The target is the N-terminal domain of bacterial HsdM, the methyltransferase subunit of type I restriction-modification systems. The site is a mostly helical surface edged by loops, where aromatic side chains sit among acidic and polar ones.

Target sequence: MSLNNIVKRLQDVMRNDAGINGDAQRIEQIVWILFLKIYDAKEQEWELENDEYHSILPNFLRWQNWAEDKKDGKAMTGDELLSFVNNELFPTLKNLPISADTPMNQRIIRAAFEDNNNYMKNGVLLRQVINIIDEIDFAHYQWATRLWRYL

Starting nanobody: QVQLQESGGGSVQAGGSLKLSCAASGRIGNIYSMGWFRQAPGQDREFVATILWTGNTNYADSVKGRFTISRDNAKNTGYLQMNSLKPEDTAVYYCAANIEDPDDPNRWVYYWGQGTQVTVSS

The predicted pose of the binder on its target:
């Protein structure tokens, strides 16, 4: 899948959302969604490498559990998805506890979401954006590789 | 099957109070969130409030300071205390909950109640 095809598909979907008012908001929207996909893949790798590793996210906030469409008719969309993102996902990530004992991955997530916002107002369009981003093969993109190494 | 049942709706004069309840029944796994939405005739469904398993709460700006959401995990029940009610609060109020599939801890299902009418008269 070419990057130009992905960018065009994302732009086509997002232009119909009342909350997306330009390139900056579009980019910010893509970044937080992509971050959560990459982070969950990294946690899955850590879980395979270390039986004692436990995710710092509640299970229902992991990408694989809310964002991924498992093609069983149960993927969140519409008002349900929009409410989940705005009222469950973001408040939890923005309020992750930080203390001297807090692991680095938790600090990184807290910092990444302090200034991020969900700009999209339409949960059906948000579902489509998530599905398009979920198609991305991060092994082929340098910036995804840099994020992966940093984690 | 999991069912959400709202109760506590009704009619009240402006300035009055009501307390809504939402009881989850059936084969209940962990309830990670409970929330309330409302819909007035001819309008889109509007977020009202949600409470997470941590106790953290979020409210729509239109209800902050007047409404208080809470939950009783032992009873699998959420509550919405609505004070200082206004005519614009008139709507059908829907409970919603994000509940773990008891057969698959990596699966989440969002359930909705059937709604309860709240009417606030001038």
């Amino acid at each position: 899948m070419s990057l130009n095809n992905i960018v065009k598909r994302l732009q086509d979907v997002m232009r119909n959302d009342a909350g997306i008012n330009g390139d900056a908001q579009r980019i910010e929207q893509i970044v937080w969604i992509l971050f959560l996909k990459i982070y969950d893949a990294k946690e899955q790798e850590w879980e395979l490498e270390n039986d004692e590793y436990h995710s710092i996210l509640p299970n229902f906030l992991r990408w694989q559990n809310w964002a991924e469409d498992k093609k069983d008719g149960k993927a969140m969309t519409g008002d349900e998805l929009l409410s989940f993102v705005n009222n469950e996902l973001f408040p939890t990530l923005k309020n992750l506890p930080i203390s001297a004992d807090t692991p680095m991955n938790q600090r990184i997530i807290r910092a990444a979401f302090e200034d991020n916002n969900n700009y999209m107002k339409n949960g059906v369009l948000l579902r489509q954006v998530i599905n398009i981003i979920d198609e991305i093969d991060f092994a082929h993109y340098q910036w995804a590789t840099r994020l992966w190494r940093y984690l | 099957q999991v069912q959400l049942q709202e109760s506590g709706g009704g009619s009240v004069q402006a300035g009055g109070s009501l307390k809504l309840s939402c009881a989850a029944s059936g084969r209940i796994g962990n309830i990670y969130s409970m929330g309330w939405f409302r819909q007035a005739p001819g309008q889109d469904r509007e977020f009202v409030a949600t409470i997470l398993w941590t106790g953290n709460t979020n409210y729509a700006d239109s209800v902050k300071g007047r409404f208080t959401i809470s939950r009783d995990n032992a009873k699998n029940t959420g509550y919405l205390q609505m004070n200082s009610l206004k005519p614009e609060d008139t709507a059908v109020y829907y409970c919603a909950a994000n509940i773990e599939d008891p057969d698959d801890p990596n699966r989440w299902v969002y359930y909705w109640g059937q709604g309860t009418q709240v009417t606030v008269s001038s």

Every structure and every change in binding described here is computed, and none has been measured. Residues are numbered sequentially along each chain, without an antibody numbering scheme.

At the start, the nanobody uses all three of its binding loops (CDR1 to CDR3) and part of its framework. Its Tyr32, Trp53 and Trp108 gather around target Phe60, while its Ser33 and Tyr110 hydrogen-bond to target Glu88. Each trial mutates the running best, initially this nanobody, and is compared with it.

What happens with Ser33Gly in CDR1 and Asn58Gly in CDR2? The calculation disfavors the pair. Glycine removes the hydroxyl that bonds to target Glu88, along with an asparagine that only grazes target Asn87 and Pro91. The variant cannot be placed reliably, so blaming the missing bond is an inference.

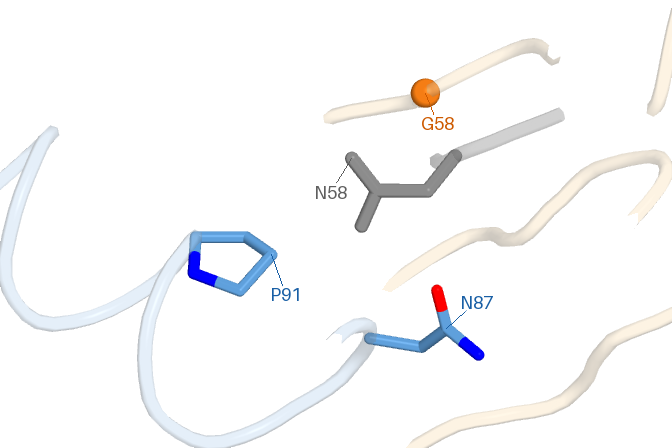
Asn58Gly beside target Asn87 and Pro91, with the old side chain in gray, the new one in orange and target residues in blue. Only one of the repeated predictions is pictured each time, with dashes for its possible hydrogen bonds; only those that persist from model to model count as bonds in the text.

How do Leu52Ile and Trp53Tyr in CDR2 fare with Asn98Gln in CDR3? They are disfavored. Beforehand, Leu52 rests on target Glu88, Trp53 lies against target Pro58 and Phe60, and Asn98 hardly reaches the surface. Each swap keeps the chemistry but alters the shape, and no dependable complex emerges to show which matters.

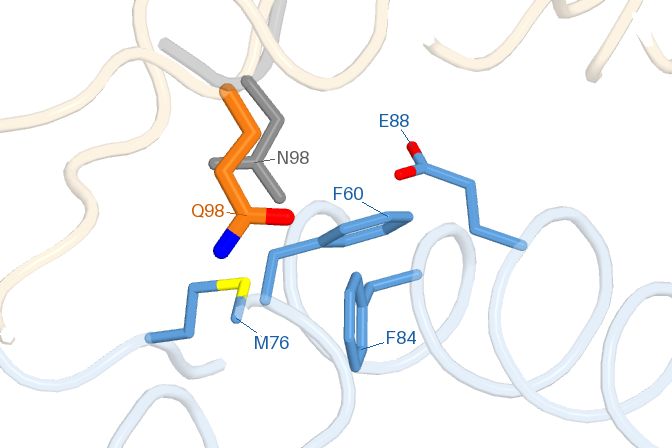
Asn98Gln with target Phe60, Met76, Phe84 and Glu88.

What about Thr50Asn and Asn56Ile in CDR2, with Asn98Arg? This set is strongly favored and becomes the running best. Arg98 reaches target Phe60 and forms a salt bridge with target Glu88, as suits a long, positive side chain on an acidic surface. Asn50 turns a simple contact with target Asn87 into a hydrogen bond to its backbone, and Ile56 meets target Asn95 from a previously idle position.

The gains appear to outweigh lost links from nanobody Asn106, Arg107 and Tyr110 to target Lys70, Asp72 and Glu88, respectively, though no single mutation can take the credit.

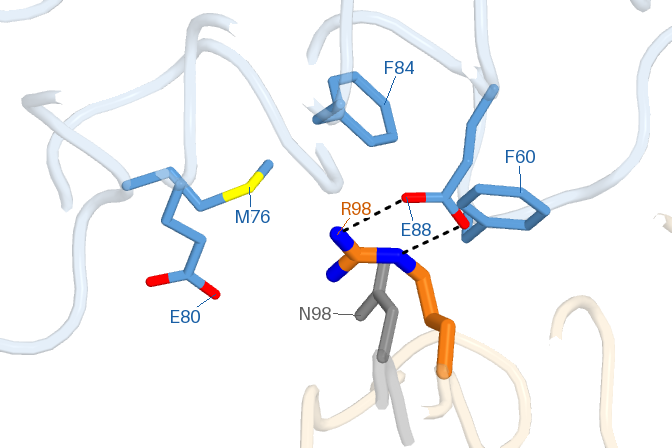
Asn98Arg with target Phe60, Met76, Glu80, Phe84 and Glu88.

What follows from Ser33Arg, Leu52Ile and the CDR3 mutation Asn106Gly? The calculation strongly disfavors them and finds no trustworthy binding arrangement. Ser33 and Leu52 both touch target Glu88 in the running best, and Asn106 touches target Asn65. Arginine complements glutamate in charge, but may not fit where serine does.

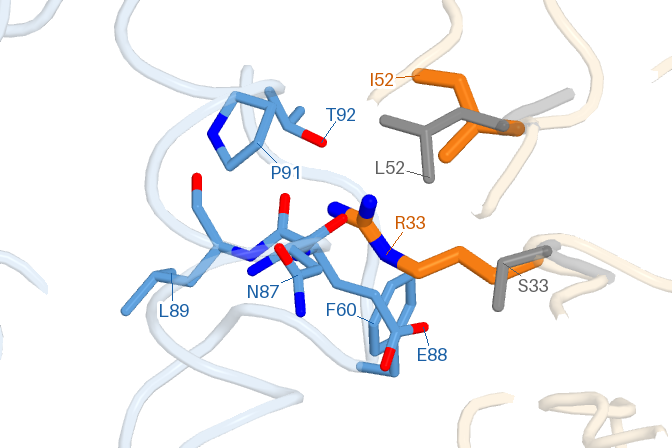
Ser33Arg and Leu52Ile, laid onto the earlier design's pose, near target Phe60, Asn87 and Glu88.

How does Asn50Asp do alongside Tyr110Ile in CDR3? The pair is strongly disfavored. Aspartate lacks the amide that can donate a hydrogen bond to the backbone of target Asn87, and it puts a negative charge near target Glu88. Ile110, meanwhile, only brushes target Glu80, where the tyrosine rested. Repulsion and poorer packing probably both contribute.

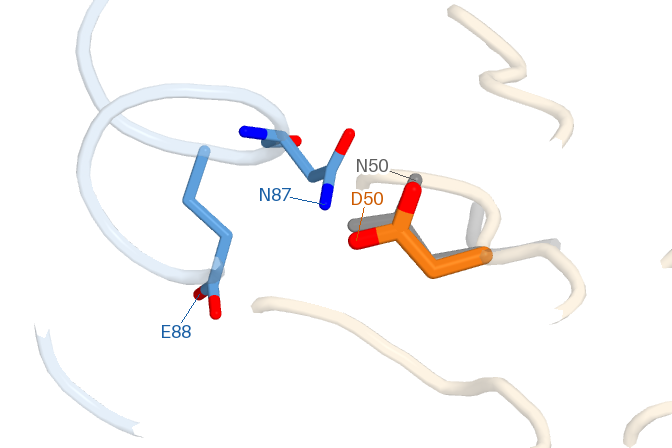
Asn50Asp beside target Asn87 and Glu88.

What if Leu52Gly, Asn58Ser and Tyr110Leu come together? They are strongly disfavored. Gly52 gives up the contact with target Glu88. In the running best, both Asn50 and Asn58 bond to the backbone of target Asn87, and here both bonds disappear, although Ser58 still touches that residue. Leu110 stays against target Glu80, which suggests, without proving, that the trouble lies in CDR2.

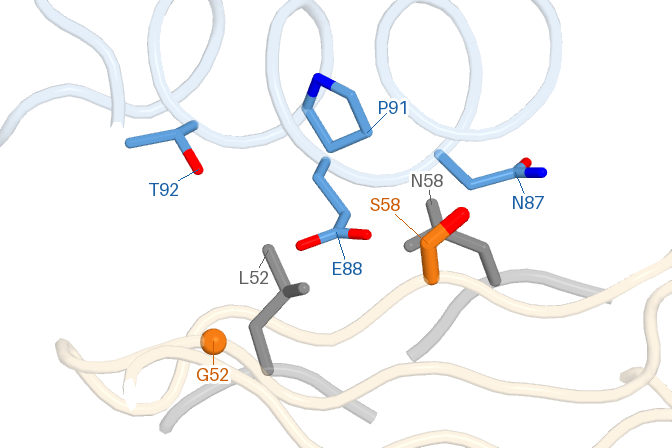
Asn58Ser and Leu52Gly with target Asn87, Glu88, Pro91 and Thr92.

What does Tyr32Thr in CDR1 do alone? The calculation favors it, and it is carried forward. Threonine keeps the contact with target Phe60 but gives up tyrosine's contact with target Pro58 and its hydrogen bond to target Thr92. Elsewhere, nanobody Trp53, Ile56 and Trp108 gain contacts with target Phe60, Pro91 and Asn59, respectively. A smaller residue here may let all three loops settle more snugly.

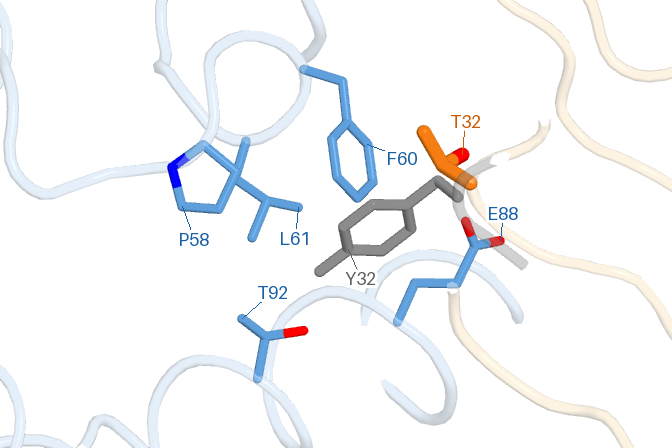
Tyr32Thr with target Pro58, Phe60, Glu88 and Thr92.

And Ser33Arg by itself? It is strongly disfavored, with no reliable placement on the target. This time the mutation is isolated: trading serine, with its hydrogen bond to target Glu88, for arginine is enough to spoil the prediction. Crowding is a plausible reason, particularly as nanobody Arg98 already pairs with that glutamate.

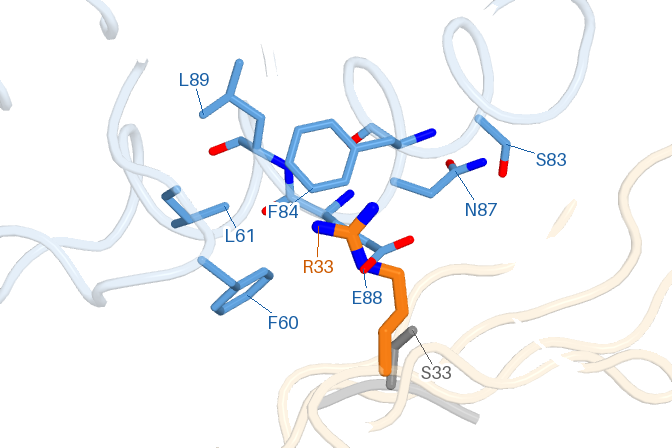
Ser33Arg, laid onto the earlier design's pose, among target Phe60, Phe84, Asn87 and Glu88.

How about Ser33Gln, with Pro102Ala and Val109Tyr in CDR3? The calculation strongly disfavors the trio and leaves the complex uncertain. Of the original residues, only Ser33 has a steady partner, target Glu88. The other two could support the shape of CDR3, but the contacts cannot say which mutation is responsible.

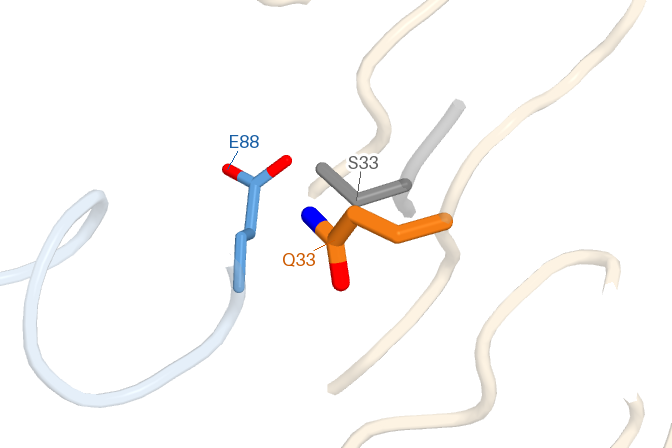
Ser33Gln beside target Glu88.

Where do Arg98Tyr and Tyr110Leu lead? To a strongly disfavored variant with no convincing binding mode. In the running best, Arg98 forms salt bridges with target Glu80 and Glu88 while lying against target Phe60, Met76 and Phe84. Tyrosine could offer packing but cannot replace the charge. That loss is a likely cause, although removing the Tyr110 ring from target Glu80 may add to it.

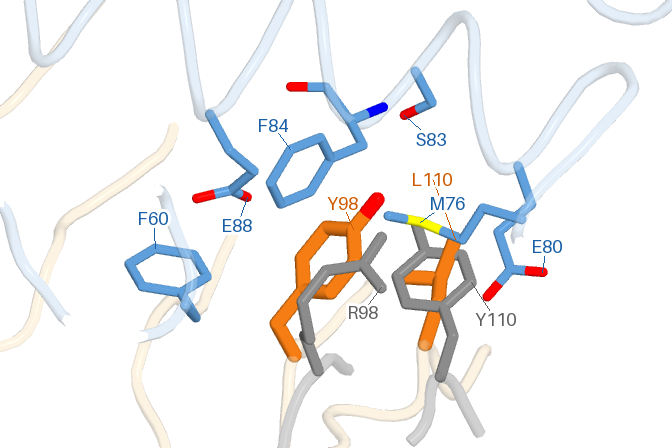
Arg98Tyr and Tyr110Leu with target Phe60, Met76, Glu80, Phe84 and Glu88.

What is the effect of Thr32Ser with Asn58Asp? The pair is strongly disfavored. Serine still touches target Phe60, but Asp58 loses the bond to the backbone of target Asn87 and the contact with target Pro91. Nanobody Trp108 also slips off target Asn59. As at position 50, aspartate seems a poor substitute for an amide that bonds to backbone, though the serine may share the blame.

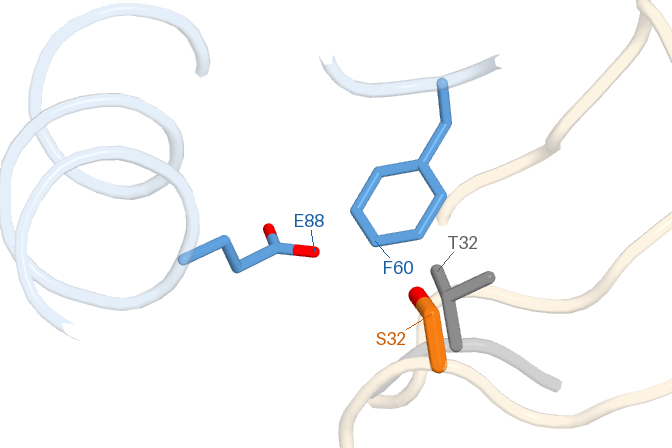
Thr32Ser beside target Phe60 and Glu88.

What comes of Ser33Pro, Asn58Lys and Asn106Pro? The calculation strongly disfavors them and cannot settle on a complex. The original residues hydrogen-bond to target Glu88, Asn87 and Asn59, respectively, so this trial disturbs a polar contact in every loop. Proline also restricts the backbone and may reshape CDR1 or CDR3.

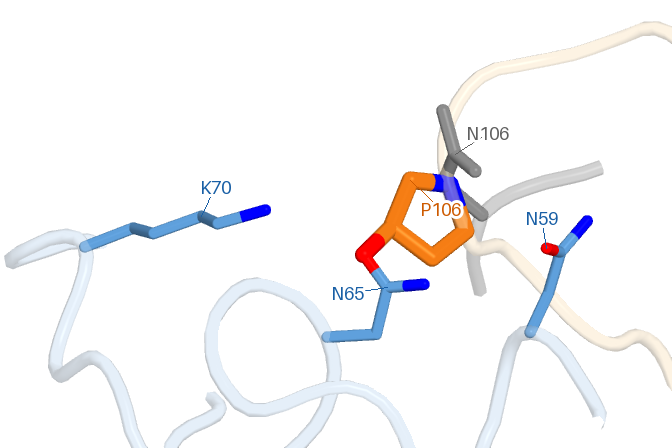
Asn106Pro with target Asn59, Asn65 and Lys70.

How does Ser33Gln fare when paired with Glu100Gln in CDR3? It is favored, and both mutations join the running best. Gln33 only skims target Glu88, and neighboring Thr32 takes over the hydrogen bond. Nanobody Asn58 gains packing against target Asn87, while Trp53 leaves target Pro58. Arg98 gains a bond to the backbone of target Phe60, losing its salt bridge to target Glu80 and its packing on target Glu88.

Position 100 has no lasting target contact before or after, but removing its negative charge may ease repulsion from this acidic site. Since Ser33Gln also appears in a strongly disfavored variant, the accompanying mutations evidently matter.

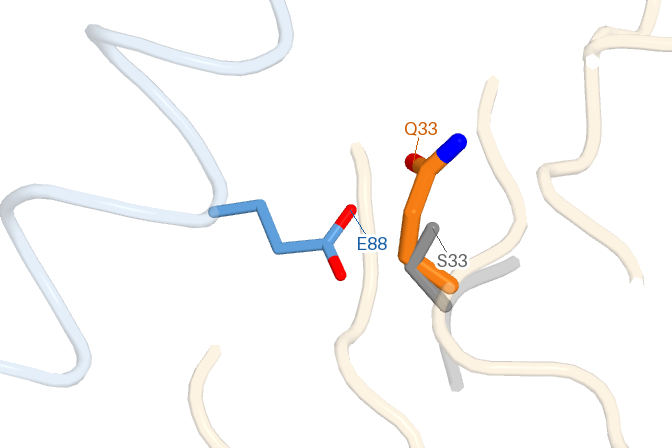
Ser33Gln shown with target Glu88.

What do Ile56His and the CDR3 mutation Arg107Lys bring? The calculation strongly disfavors them. Isoleucine lies against target Pro91 and Asn95, whereas histidine only grazes the proline. Arg107 forms a salt bridge with target Asp72 in the running best and touches target Lys74, but lysine holds neither contact. The charge is unchanged, so arginine's reach and broad tip may be what count.

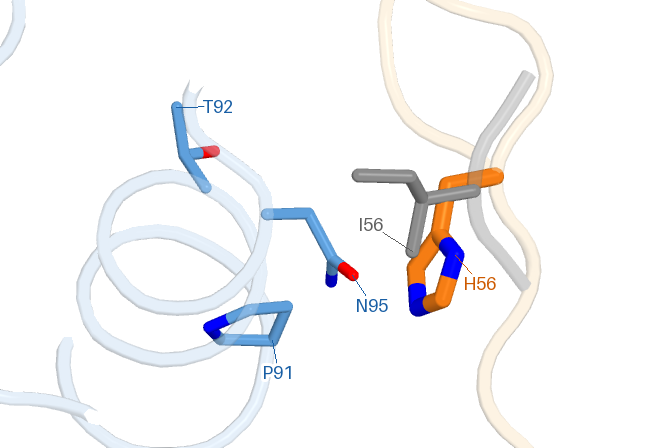
Ile56His with target Pro91, Thr92 and Asn95.

What happens when Leu52Asn is combined with Trp108Ile in CDR3? The result is strongly disfavored, and its position on the target is unresolved. Trp108 spans target Asn59, Phe60 and Asn65, a surface that isoleucine is probably too small to cover. The leucine against target Glu88 is replaced at the same time, so the effects cannot be separated.

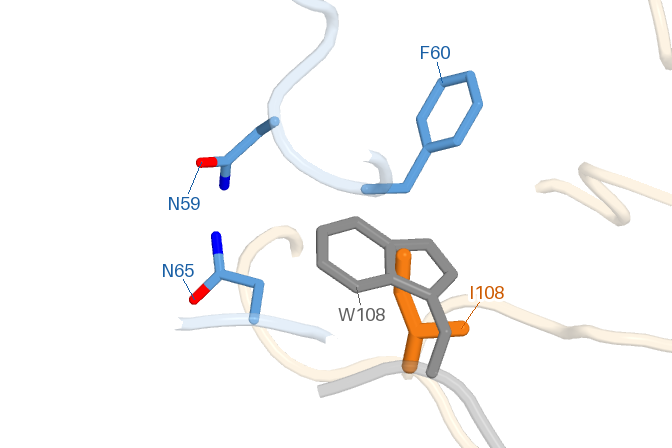
Trp108Ile, laid onto the earlier design's pose, with target Asn59, Phe60 and Asn65.

The best design overall carries Tyr32Thr, Ser33Gln, Thr50Asn, Asn56Ile, Asn98Arg and Glu100Gln. The calculation strongly favors it over the starting nanobody and predicts its interface with confidence.

Final sequence: QVQLQESGGGSVQAGGSLKLSCAASGRIGNITQMGWFRQAPGQDREFVANILWTGITNYADSVKGRFTISRDNAKNTGYLQMNSLKPEDTAVYYCAARIQDPDDPNRWVYYWGQGTQVTVSS

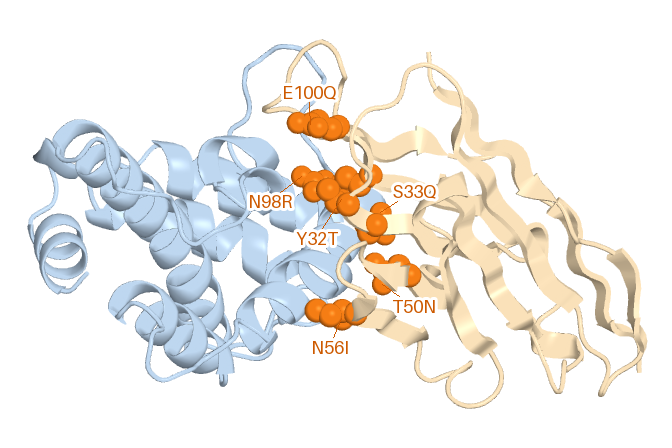
The whole final complex, with the target in pale blue, the nanobody in pale orange and side chains that differ from the start as orange spheres.

Against this target, the predictions favor well-placed positive charge. Nanobody Arg98 pairs with target Glu88, Arg107 with target Asp72, and framework Arg45 with target Asp79. They also favor neutral amides at nanobody positions 50 and 58, bonding to the backbone of target Asn87, and a compact threonine at 32 beside target Phe60 and Glu88.

Larger nonpolar and aromatic side chains supply the modelled packing. Nanobody Leu52 sits on target Glu88, Ile56 on target Pro91 and Asn95, and Trp108 on the patch around target Phe60. Tyr110 and framework Trp112 meet target Glu80, while framework Phe37 and Phe47 cover target Ser83 and Asn87.

The clearest thing to avoid is arginine at nanobody position 33. With less certainty, because the mutations come in groups, the predictions also argue against aspartate at 50 or 58, smaller side chains at 52, 108 or 110, histidine at 56, and giving up the arginines at 98 and 107.